User: The target is the flagellar brake protein YcgR from Aquisalimonas, possibly just one domain of it: MVEEGSAPEDGDRFTLTHQPDIVAVLRQLARRPELITAYFNQGRESINTAVVRVDPDRGELDLDPGPEPDVNRRALAAGSLVCMARENNVSVRFRVNTVREKESKDGTVFRAPLPDSLYRLQRREYFRVPTAVAKPVTCRIPTDDGETYTFRAMDLSLGGIGIIDASMDLSLSLRDVFSNCEVEIPGSSPLVMDLEVRNISRHMFRDGTVGRRVGLAFRNLSTNGSTLLQRYLQRLQIAQRSTQPDFD
The starting binder is a nanobody: QVQLQESGGGLVQPGGSLRLSCSASGSLSNIIFVGWYRQALGKQRELVANIFGGNFTLYIDSVKGRFTISRDNAKNMVYLQMNSLKPEDTAVYFCNARRAIGGNGQETVDYWGQGTQVTVSS

In silico complex, binder last:
Amino acid sequence: MVEEGSAPEDGDRFTLTHQPDIVAVLRQLARRPELITAYFNQGRESINTAVVRVDPDRGELDLDPGPEPDVNRRALAAGSLVCMARENNVSVRFRVNTVREKESKDGTVFRAPLPDSLYRLQRREYFRVPTAVAKPVTCRIPTDDGETYTFRAMDLSLGGIGIIDASMDLSLSLRDVFSNCEVEIPGSSPLVMDLEVRNISRHMFRDGTVGRRVGLAFRNLSTNGSTLLQRYLQRLQIAQRSTQPDFD
Amino acid sequence: QVQLQESGGGLVQPGGSLRLSCSASGSLSNIIFVGWYRQALGKQRELVANIFGGNFTLYIDSVKGRFTISRDNAKNMVYLQMNSLKPEDTAVYFCNARRAIGGNGQETVDYWGQGTQVTVSS
Repeated sequence: MVEEGSAPEDGDRFTLTHQPDIVAVLRQLARRPELITAYFNQGRESINTAVVRVDPDRGELDLDPGPEPDVNRRALAAGSLVCMARENNVSVRFRVNTVREKESKDGTVFRAPLPDSLYRLQRREYFRVPTAVAKPVTCRIPTDDGETYTFRAMDLSLGGIGIIDASMDLSLSLRDVFSNCEVEIPGSSPLVMDLEVRNISRHMFRDGTVGRRVGLAFRNLSTNGSTLLQRYLQRLQIAQRSTQPDFD
Repeated sequence: QVQLQESGGGLVQPGGSLRLSCSASGSLSNIIFVGWYRQALGKQRELVANIFGGNFTLYIDSVKGRFTISRDNAKNMVYLQMNSLKPEDTAVYFCNARRAIGGNGQETVDYWGQGTQVTVSS
């Protein structure tokens, strides 16, 4: 039996309900393409399939049917499939209803309306997502002498931030902890936390200036702050992957 | 283990045709797709075409109408017919198979051939 809803609180936190976000995830699954296991008959039967087309204008998606005609016939009779996938340690789950068989020039597909919701959970802890140049993320570090240093982020993860430091004015050593730092992400109130220096490496800027990249771990980030960060990271990953060429 | 071997690459003039073949052997259960990827000098490997277990075919936009993927299940062969070749099609072409593994349906393994060079130049 497919285990659905066994952790309702987790499902609520990681459930996407906005169609553009759902479409972006489905298009990512189609791009490489990724394995989808589609379950029916209360999870007792399945087909191995893939998303082969996403049509947001018609509100539909297409799945490859399975290789075995008898299994395909039973899947169509069930009419609803619970789809599960894993992409780069991201778990995805969604239901498609009103599944029907359609002929197309590229083959037979299982066609269904786009799901109304999609569960997506990043499993890789500290997976770093590059920040967007057009929508920068900044990191403010206050120090005991009353100065505040501001840096641009290169990347973010659930557990930390990578910053770029051209001036090298701030004194940094491994394991230093800075209190009451702020990370400003687009469209949100600043996140407040403490930052611990975990790595320092050389960085060459485009003008030939040599500076440093500093990896900082989050400490004392509130539950609300962590939730906002996680949602932002999910949206950032989806947006960046959706700018790659699409299959169709 | 799945073993894949490509053949049929070579040098061809613009506008010409080539047919790539891929022979598959080994543990061929639970293959979700087989297909072709290519890698041009200095670029990342990119998908060209796939054929799925249900026989649906996918192509990237730049090859639609010029390339045709097909397979012969009796011989465990996959083919890529490449027509109207252009210099930008120059690359090493790799056969790929993706196999589902494990009991939860969330894990896969990719298998790759050694690659065959396709060069389109006058």
How does it sit?

Model: Every structure and binding effect here is computed, not measured. With each chain numbered sequentially, the binder's CDR1 lies against target P33, L35 and N48. CDR2 covers target P33, A50 and V52 and hydrogen-bonds to D64, P65 and D106. CDR3 reaches target L35, T37 and Y39 and forms salt bridges with E34 and R86.

User: What about F33W, T57I, L58M and Y59M? Binder F33 rests on target P33, T57 bonds to target D106, L58 grazes target V52, and Y59 has no stable contact.

Model: This variant is predicted to impair binding. Its placement is uncertain, so contacts cannot explain the loss.

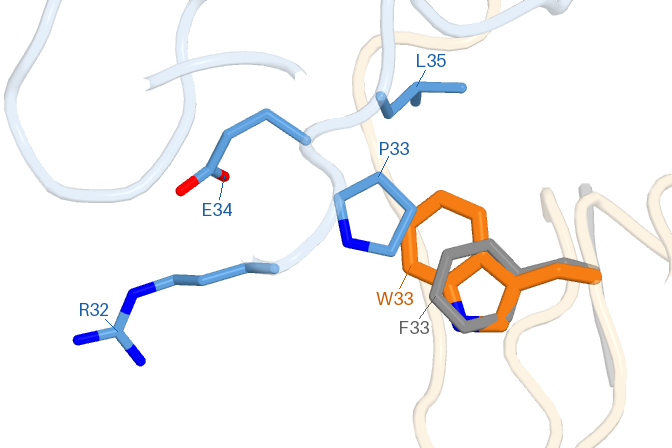
F33W near target P33 and L35, with the old side chain gray, the new one orange and target residues blue. Only one of the repeated predictions is pictured each time, with dashes for its possible hydrogen bonds; the text counts only contacts that most of the models share.

User: Next come F52S, A100L and N104H. F52 lies against target P33, A50, V52 and D64, A100 meets target L35, and N104's backbone bonds to target Y39.

Model: They are predicted to impair binding severely, and no reliable pose emerges. Serine may leave the largely nonpolar patch under F52 uncovered.

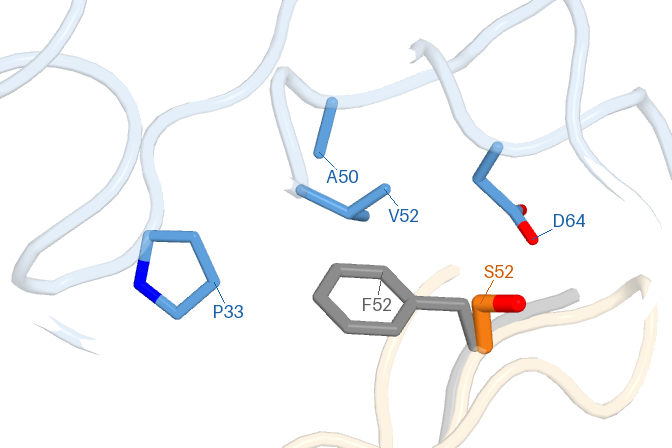
F52S near target P33, A50 and V52, with the variant overlaid on the earlier pose.

User: And F52N, G53R and T57N? Besides F52's packing, this involves G53's backbone bond to target D64 and T57's bonds to target D106.

Model: Again the prediction is greatly impaired binding, without a dependable pose. Losing the ring could matter, as could crowding where glycine sits.

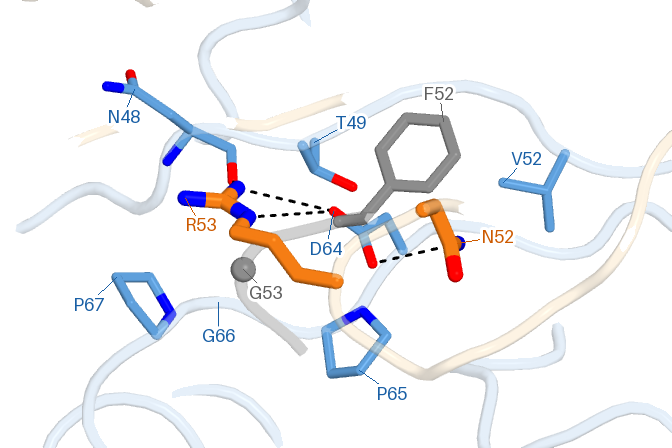
F52N and G53R near target V52, D64 and P65.

User: Consider G54H, F56W, N104W and E107G. G54 bonds to target D64 and P65, F56 covers target V52, D106, G107 and V109, N104 bonds to target Y39, and E107 pairs with target R86.

Model: Binding is predicted to be badly impaired. The complex is unresolved, but the added bulk or the missing acid might contribute.

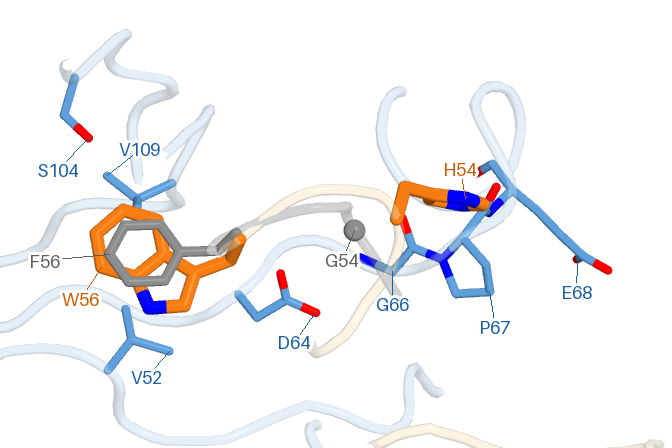
F56W and G54H near target V52 and D64, with the variant overlaid on the earlier pose.

User: What of L58D, Y59I and G105H? L58 brushes target V52, Y59 holds no lasting contact, and G105's backbone bonds to target T37.

Model: The set is predicted to impair binding sharply. With no trustworthy pose, the cause stays open.

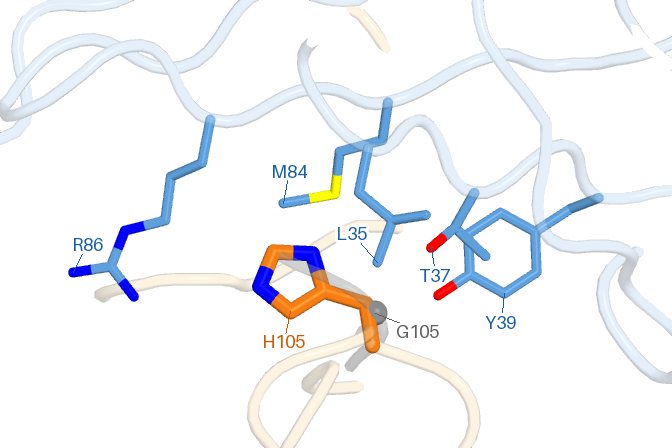
G105H near target T37, Y39 and R86.

User: How about N50L, G54S, R98Q and G105W? N50 skims target P33, G54 bonds to target D64 and P65, R98 engages target P33 and E34, and G105 bonds to target T37.

Model: These too are predicted to impair binding heavily, leaving the placement unclear. Glutamine cannot keep R98's salt bridge, which may be part of it.

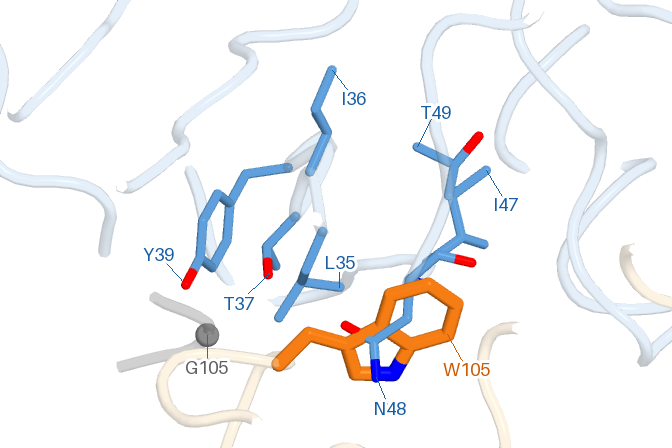
G105W near target L35, T37 and Y39, with the variant overlaid on the earlier pose.

User: Take F56L, L58Y, A100P and G105K. F56 and, faintly, L58 meet target V52, while A100 touches target L35 and G105 bonds to target T37.

Model: Strongly impaired binding is predicted, with no settled pose. Leucine may cover less than F56 does, and proline may distort CDR3.

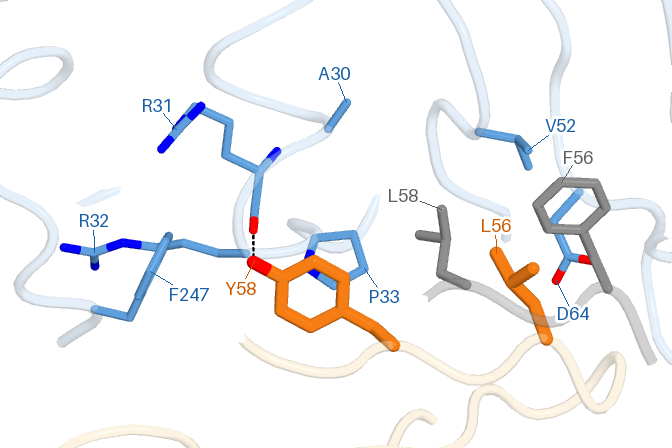
F56L and L58Y near target P33, V52 and D64.

User: What happens with I32F, F56M and A100W? I32 rests on target L35 and N48, F56 on the patch around target V52, and A100 on target L35.

Model: The variant is predicted to impair binding markedly. Its pose is unreliable, though two larger side chains could crowd target L35.

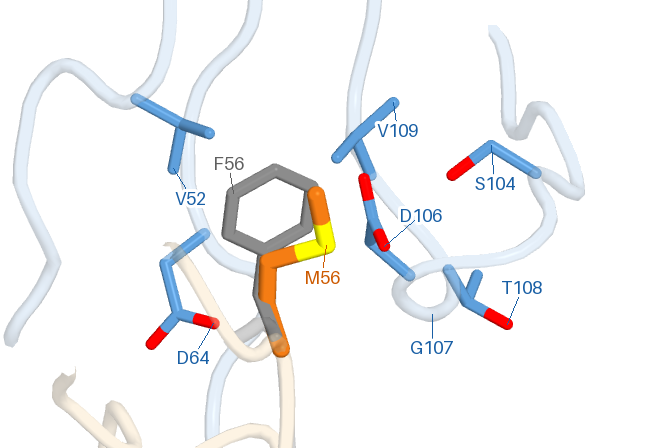
F56M near target V52, D106 and V109.

User: And G53L, G54T and F56I? Both glycines bond through their backbones to target D64, with F56 alongside on target V52.

Model: They are predicted to impair binding greatly, and no clear arrangement appears. The loop may need glycine's flexibility to approach target D64. The starting sequence remains the working design.

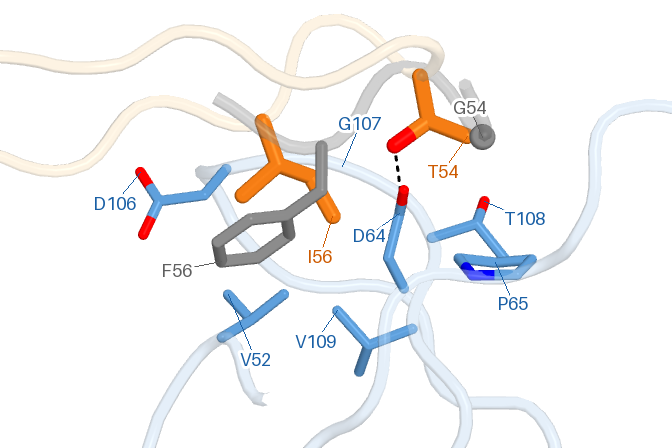
F56I and G54T near target V52, D64 and P65.

User: Now I31S, F56Y, G105Y and E107D. I31 has no stable contact, F56 covers the target's V52 patch, G105 bonds to target T37, and E107 pairs with target R86.

Model: This combination is predicted to improve binding and becomes the working design. The pose shifts. Y56 keeps the packing and adds a backbone hydrogen bond to target D64, Y105 and D107 only brush target R86, and S31 has no stable partner. Preserving the ring's shape at 56 plausibly helps, but no mutation is tested alone.

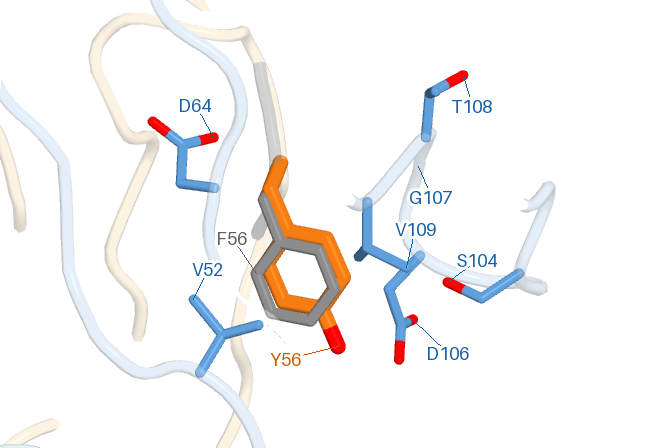
F56Y near target V52, D64 and V109.

User: What about L58F, Q106G and T108S? L58 now has no stable contact, Q106 skims target L35, T37 and R86, and T108 rests on target L35.

Model: Binding is predicted to improve, so all three carry forward. In a shifted pose, F58 lies on target P33, G106 grazes target M84, A85 and R86, and S108 just reaches target L35. S31 gains a backbone bond to target N48, and Y105 both bonds and packs with target S91. Binder I32 loses its packing, and F33 leaves target P33. Smaller side chains may let CDR3 reseat, while F58 offers the proline a flat face.

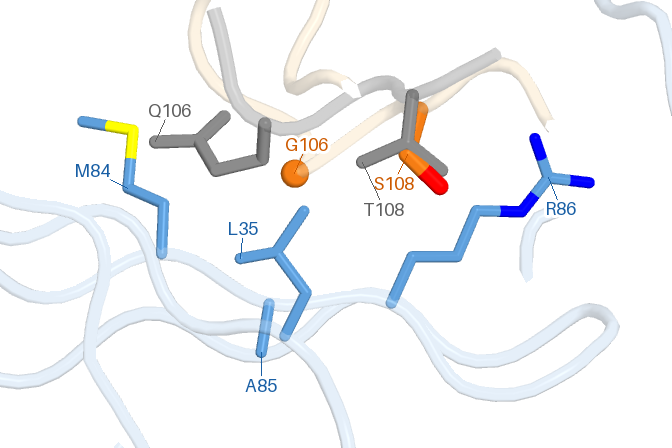
Q106G and T108S near target L35, M84 and R86, with the old binder overlaid on the new pose.

User: Next are S31A, F33L, F52H and G103D. S31 bonds to target N48, F33 touches target L35, F52 covers target P33 and A50, and G103 grazes target Y39 and M84.

Model: They are predicted to impair binding severely and are dropped. No credible pose results, but the loss fits the earlier polar replacements of F52.

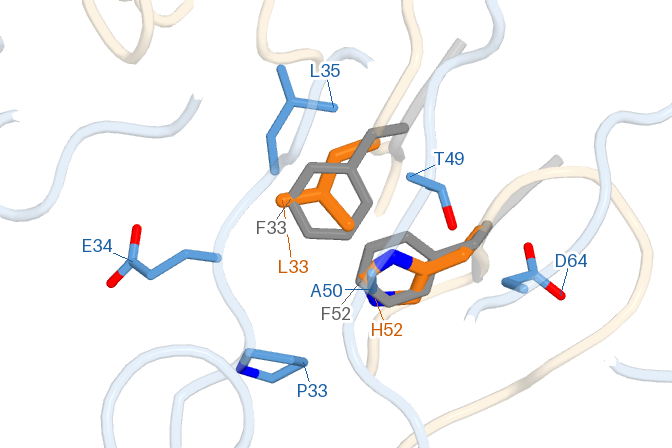
F52H and F33L near target P33, L35 and A50, with the variant overlaid on the earlier pose.

User: And N30D, F33P, N55G and G102R? N30 bonds to target E68, F33 rests on target L35, and N55 and G102 skim target D64 and Y39 respectively.

Model: Here binding is predicted to improve greatly, giving a new working design. The pose moves again. D30 lies on target P67, binder P33 keeps the contact with target L35, and G55 still skims target D64. R102 packs along target Y39 and bonds to the backbone of target G43. N50 settles on target P33, and G103 gains a backbone bond to target Y39. Arginine's reach may anchor CDR3 and proline may stiffen CDR1, though their shares cannot be separated.

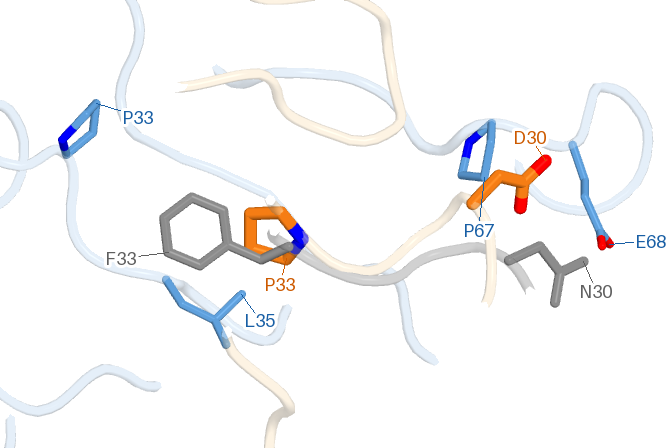
F33P and N30D near target L35, P67 and E68.

User: What of G53R, Y56D and G103K? G53 brushes target D64 through P67, Y56 packs on target V52 and D64 and bonds to the latter, and G103 bonds to target Y39.

Model: The prediction is badly impaired binding, with the pose uncertain. Aspartate would replace a ring with a negative charge beside target D64, and either glycine site may lack room.

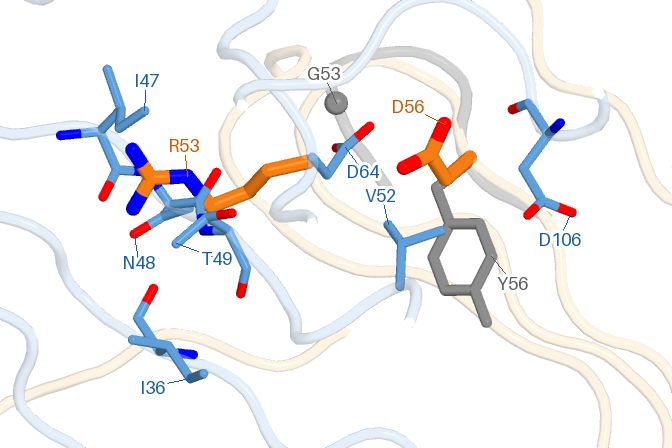
G53R and Y56D near target V52 and D64, with the variant overlaid on the earlier pose.

User: Which design is best overall?

Model: The one combining N30D, I31S, F33P, N55G, F56Y, L58F, G102R, G105Y, Q106G, E107D and T108S. It is predicted to bind far better than the start, with a confidently modelled interface: QVQLQESGGGLVQPGGSLRLSCSASGSLSDSIPVGWYRQALGKQRELVANIFGGGYTFYIDSVKGRFTISRDNAKNMVYLQMNSLKPEDTAVYFCNARRAIRGNYGDSVDYWGQGTQVTVSS

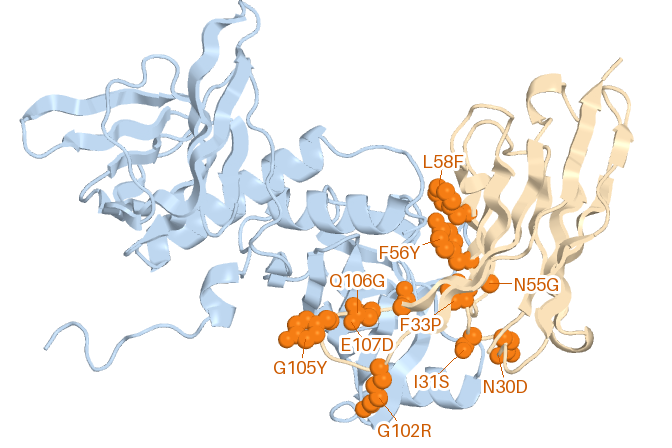
The final complex, with the target pale blue, the binder pale orange and side chains that differ from the start as orange spheres.

User: So what does this target want?

Model: The predictions favor aromatic cover from CDR2: F52 and F58 on target P33, and Y56 on target V52 and D64. They favor glycine at binder 53, 54 and 103, with the last two making backbone bonds to target D64 and P65, and to Y39, respectively. In CDR1, D30 and S31 meet target P67, and a compact proline at 33 meets target L35.

In CDR3, they favor a long arginine at 102 along target Y39 and a tyrosine at 105 against target S91, L121 and R123. Acids suit the target's arginines: binder D107 pairs with R86 and R123, and D110 with R32. Binder Y37, L47, N50 and R98 also surround target R32, although R98 brings a like charge close.

They disfavor polar replacements for F52, nonaromatic residues or tryptophan at 56, side chains at those three glycines, and anything larger than alanine at 100. Every mutation comes in a group, so these preferences remain inferences.